# Substitutions in a minibinder against a Pseudoalteromonas rubra solute-binding protein

The target was the solute-binding protein family 3/N-terminal domain-containing protein from Pseudoalteromonas rubra.

Target sequence: MPTFLYLFTISLRFVSRPVHANIRHVNDIVPLRFEFVRGVSYTKEIRERANTLEKDVYTSVTLEHALKKIIANRSDITMASTHTLLSELKALGYPNTLTIGKWIVKEKAYYITGSKRSKTLTDPTVFFKNMQDSLVKARDSGLLDKLSTKYGLNLDDLSH

Starting binder sequence: MSPEEFQRGFDRALEVAFALGAAALFDDELEVEVVEVDGDPLLPVLANPDDDNIPDDVYRPNR

All structures and binding outcomes described here were computed, and none was measured.

## 1. Candidate L43F+L46A

The predicted effect of L43F+L46A on binding was favorable. Binder L43 had lain against target S115, whereas F43 reached the hydrophobic I112, F127 and M131. Binder position 46 left target Y110 and formed a backbone hydrogen bond with Y111, suggesting that the strand pairing had slid by one residue. Aromatic burial may have helped, although neither substitution was tested alone. The candidate became the running best.

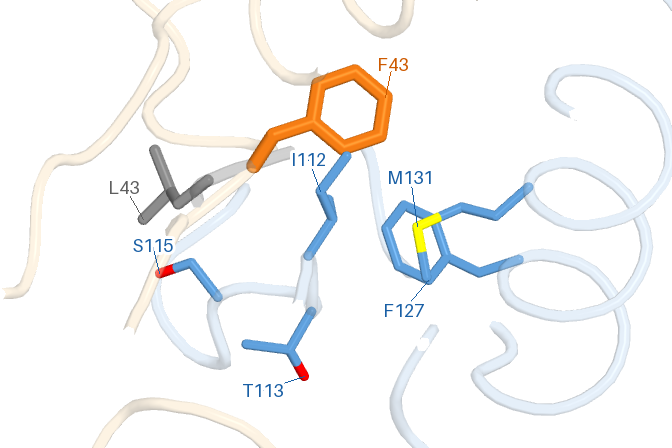
Binder L43F is shown with target I112, F127 and M131, with the old side chain gray, the new one orange and target residues blue. In every panel, a dashed line is a polar contact in that particular model; the discussion ignores those that don't recur across predictions.

## 2. Candidate A13V

The A13V variant's predicted affinity decreased sharply. Valine touched target I112, as alanine had, but the binder shifted and its F10 and L14 lost that residue. The branched side chain may have disturbed how the helix sat in this design. It was discarded.

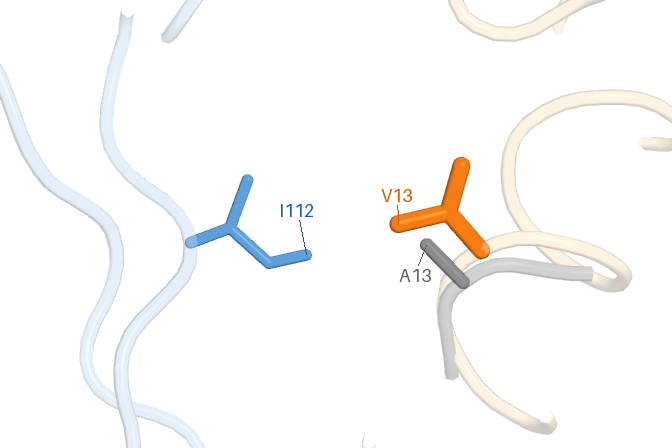
Binder A13V is shown with target I112.

## 3. Candidate E15Q+N48W

Bearing E15Q+N48W, the binder was predicted to bind with essentially unchanged strength. Binder Q15 retained target L147 but lost the glutamate's salt bridge to K150 and hydrogen bond to Y151. Binder W48 gave up hydrogen bonds to target A109 and replaced binder P49 against target Y111. The polar bonds were either dispensable or compensated, and neither substitution was kept.

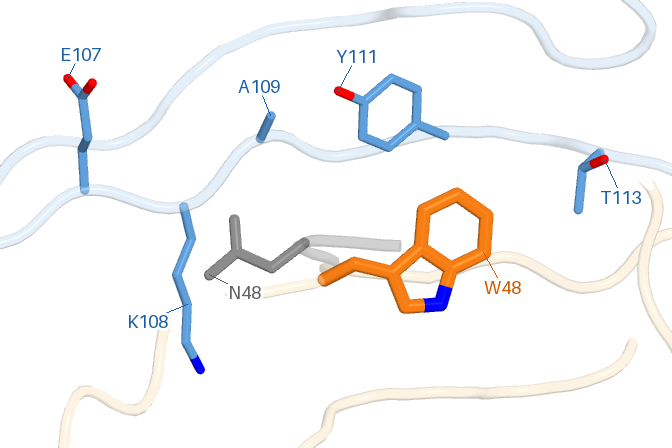
Binder N48W is shown with target K108, A109 and Y111.

## 4. Candidate F6I+A13E

For F6I+A13E, predicted binding was far down, and the complex could not be modelled reliably. Binder F6 had rested against target F127, N130 and M131, and binder A13 against target I112. Placing a charge beside that isoleucine was plausibly costly, but losing the aromatic ring may also have contributed. The pair was rejected.

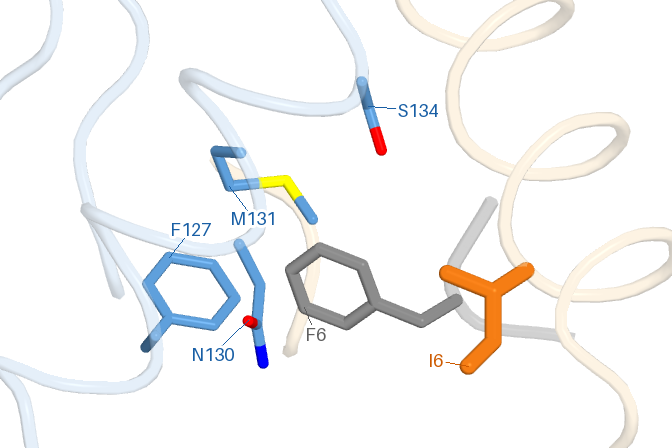
Binder F6I is shown with target F127, N130, M131 and S134.

## 5. Candidate F43D+D56S

With F43D+D56S, binding was expected to decrease relative to the running best. Binder D43 left the hydrophobic patch of target I112, F127 and M131 and hydrogen-bonded to T113 and S115 as the binding geometry changed. Binder position 56 lost its backbone bond to target K116. Aspartate is poorly suited to a nonpolar patch, a likely though unisolated cause. Both substitutions were dropped.

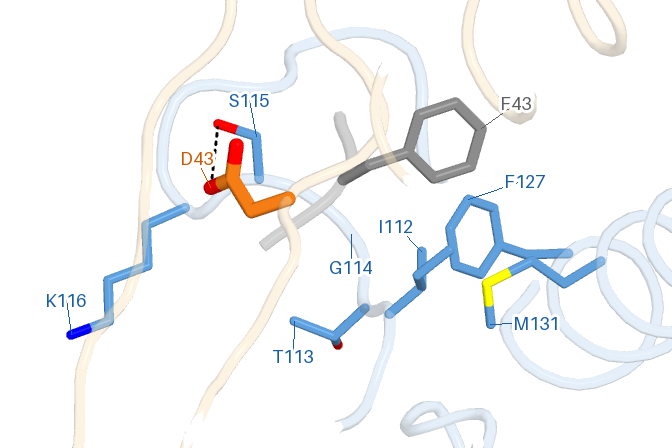
Binder F43D is shown with target I112, T113, S115, F127 and M131.

## 6. Candidate P44V

The modelled effect of P44V on binding was favorable. Binder V44 kept the backbone pairing with target T113 and the contact with S115, though not that with G114, and binder L42 regained target L121. Valine favors strands and supplies the amide hydrogen that proline lacks, so it probably made the pairing more regular. This became the running best.

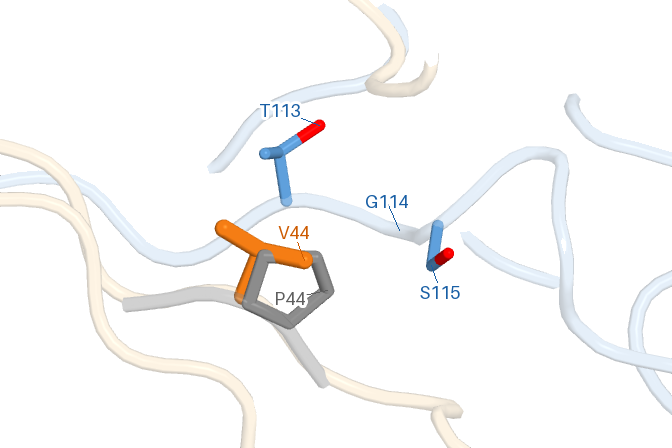
Binder P44V is shown with target T113, G114 and S115.

## 7. Candidate A13V

On the updated running best, the A13V variant's predicted affinity was maintained. Valine again met target I112, while binder F43 lost that contact. The earlier penalty thus depended on context, perhaps because the strand containing V44 held the binder more steadily. Alanine was retained.

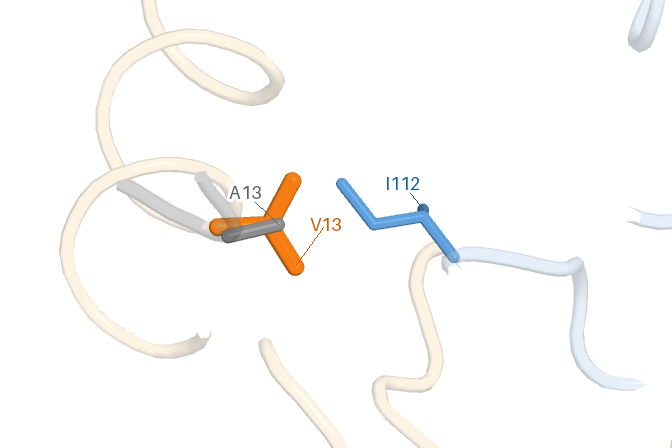
Binder A13V is shown with target I112.

## 8. Candidate M1L

Bearing M1L, the binder was expected to bind about as strongly as before. Binder M1 had touched target T120, whereas leucine found no stable partner. That terminal contact apparently mattered little, and methionine stayed.

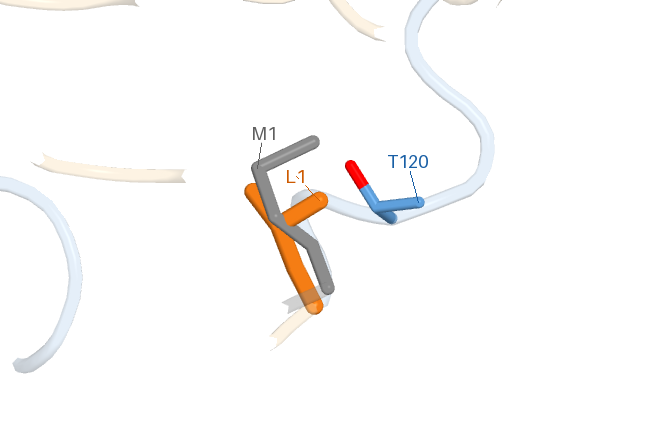
Binder M1L is shown with target T120.

## 9. Candidate L25V+A46L

For L25V+A46L, predicted binding was up. Binder position 25 kept its backbone hydrogen bond to target K108. The restored binder L46 preserved the pairing with target Y111 and now reached F4 and T113, rather than Y110 as at the start. Binder F26 also gained target M79. Leucine plausibly covered surface that alanine could not, although the contributions were not separated. Both substitutions entered the running best.

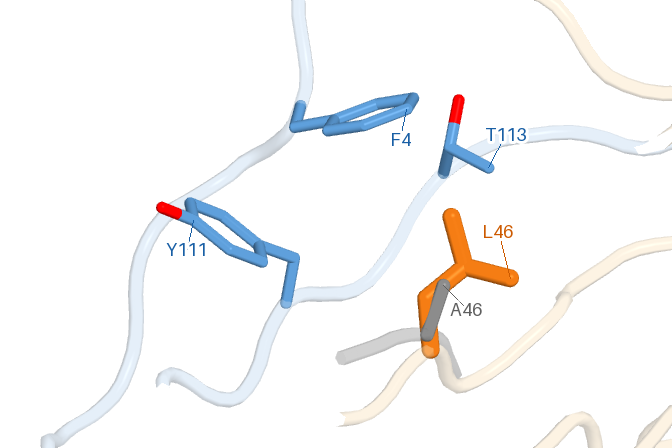
Binder A46L is shown with target F4, Y111 and T113.

## 10. Candidate P61V

With P61V, binding was expected to stay level with the running best. Binder P61 had lain against target T3 and F4, whereas valine only grazed T3. This tail contact seemed to contribute little, and the substitution was not adopted.

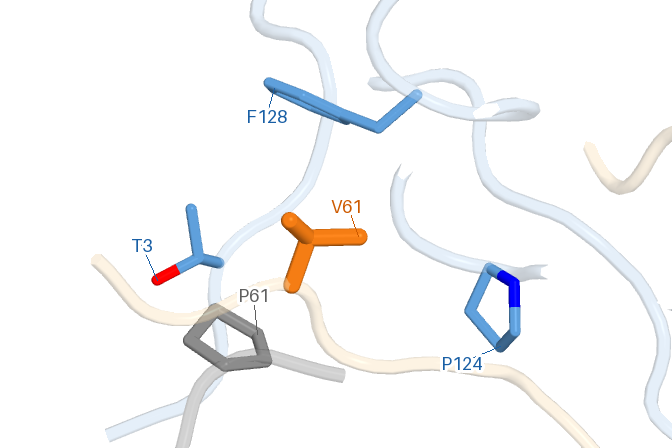
Binder P61V is shown with target T3, P124 and F128, with the old binder superimposed on the new pose.

## 11. Candidate Y59F

The computed effect of Y59F on binding was neutral. Binder F59 kept the backbone bonds to target T113 and G114 and the contacts with S115, K116, L121 and P124, while exchanging P2 for T3. The hydroxyl therefore appeared unnecessary, but tyrosine remained.

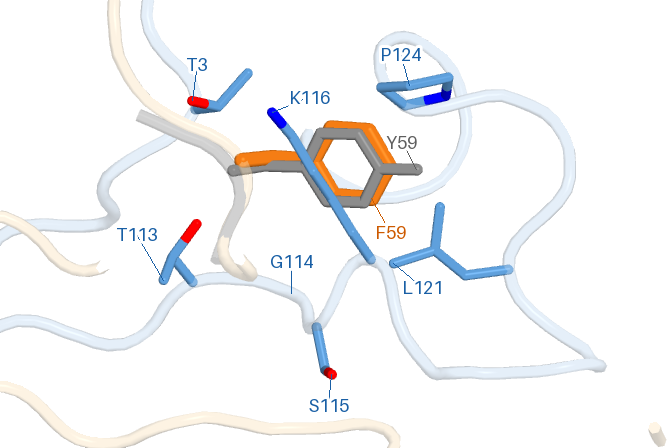
Binder Y59F is shown with target T3, T113, G114, L121 and P124.

## 12. Candidate F18Y+V45T

The F18Y+V45T variant's predicted affinity was maintained. Binder Y18 occupied the same site among target F8, L144, L147, S148, Y151 and L153, and additionally reached L155. Binder T45, like valine, only brushed target Y111 and I112. Both largely preserved side-chain shape, which may explain the tolerance. Neither was carried forward.

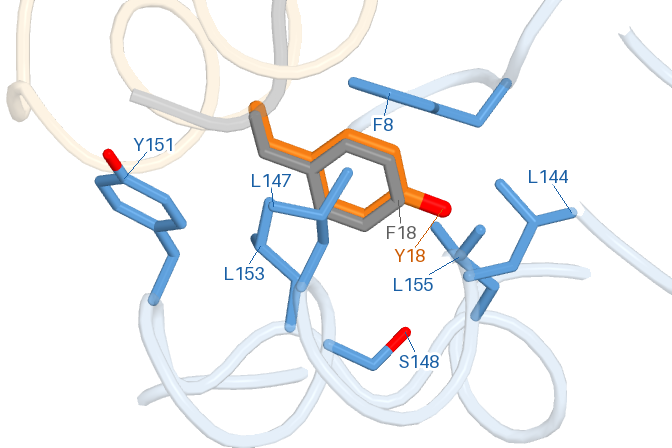
Binder F18Y is shown with target F8, L144, L147, Y151, L153 and L155.

## 13. Candidate Q7L+E15R

Bearing Q7L+E15R, the binder was predicted to bind with little change in strength. Binder L7 still touched target S134 but lost the hydrogen bonds to it and the contact with K137. Binder R15 kept only target L147. Together with the E15Q candidate, this suggested that the salt bridge to target K150 was not essential. The running best was unchanged.

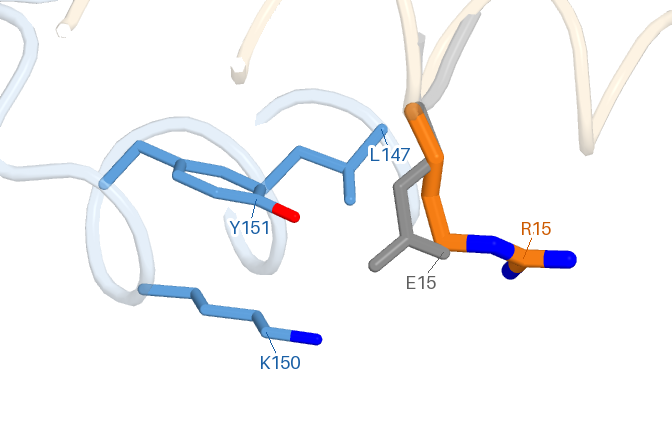
Binder E15R is shown with target L147, K150 and Y151.

## 14. Candidate D40Y

For D40Y, predicted binding was flat. Binder D40 had hydrogen-bonded to target S118, T120 and the backbone of K119, whereas tyrosine simply leaned against K119. Such loop bonds compete with water and may have offered little net benefit. Aspartate was kept.

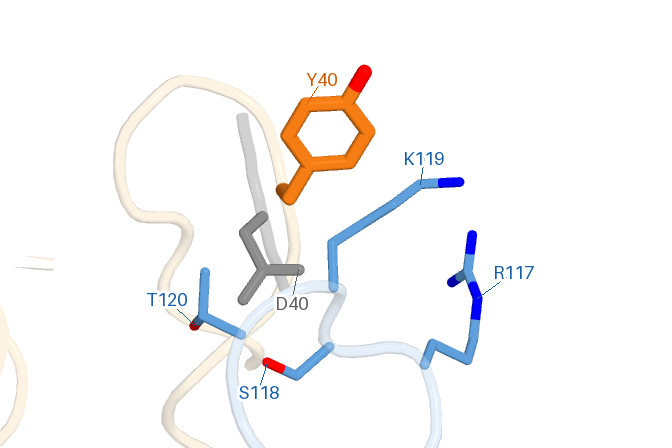
Binder D40Y is shown with target S118, K119 and T120.

## 15. Candidate A17R+A47I

With A17R+A47I, binding was expected to fall far below that of the running best. Binder A17 had touched target F8, and arginine extended to Y110 and I112 as well. Binder position 47 stayed against target Y110. Meanwhile, binder F10 lost target I112 and binder L14 lost target L135. A long, charged side chain probably crowded this hydrophobic region, though the bulkier I47 could not be excluded as a cause. The pair was rejected.

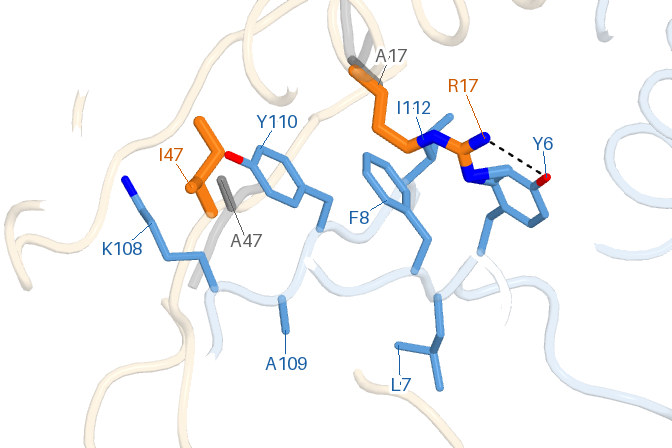
Binder A17R and A47I are shown with target F8, Y110 and I112.

## 16. Candidate F6A+F26H

The predicted effect of F6A+F26H on binding was neutral. Binder A6 lost target F127, N130 and M131. Binder H26 kept target L12, V40, M79 and A80, lost Y42, and added a backbone bond with T43. Unless H26 compensated, the ring at binder position 6 was dispensable here, pointing tentatively to A13E in the F6I+A13E result. Neither substitution was retained.

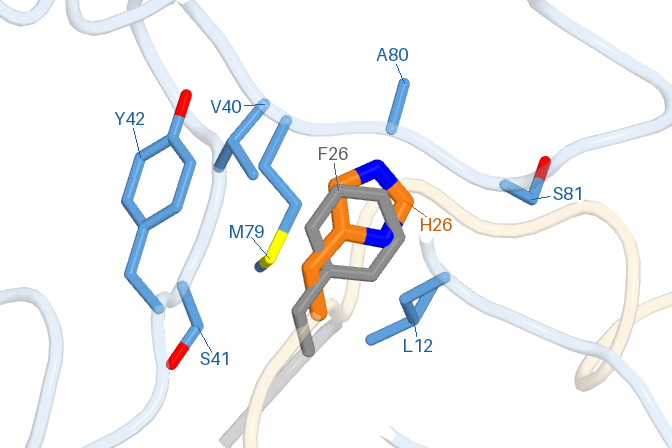
Binder F26H is shown with target L12, V40, Y42, M79 and A80.

## Final design and target preferences

The best design overall, from candidate 9, differed from the start by L25V+L43F+P44V. It was predicted to bind far more strongly than the starting binder, with a confidently modelled interface.

Final binder sequence: MSPEEFQRGFDRALEVAFALGAAAVFDDELEVEVVEVDGDPLFVVLANPDDDNIPDDVYRPNR

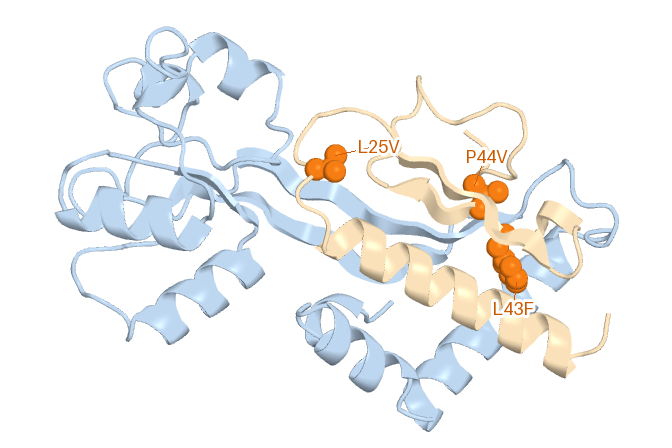
The final complex is shown with the target pale blue, the binder pale orange and side chains differing from the start as orange spheres.

The predictions favored a binder strand paired along target A109 to S115, with an aromatic residue at binder position 43 facing target I112, F127 and M131. They also favored valine over proline at binder position 44 and, alongside V25, leucine at 46 against target F4 and T113.

On the binder helix, F10 and L14 covered hydrophobic target residues around L135, although neither was varied. Either phenylalanine or tyrosine suited binder position 18, near target L144 and Y151, and position 59, near target L121 and P124. A ring at binder position 26 lay against target L12 and V40 whether it was phenylalanine or histidine.

The polar bonds of binder Q7, E15 and D40 appeared replaceable. The predictions favored keeping alanine at binder positions 13, 17 and 47 and avoiding charge near target I112. Every candidate with a charged residue at binder position 13, 17 or 43 fared worse, although each also carried a second substitution.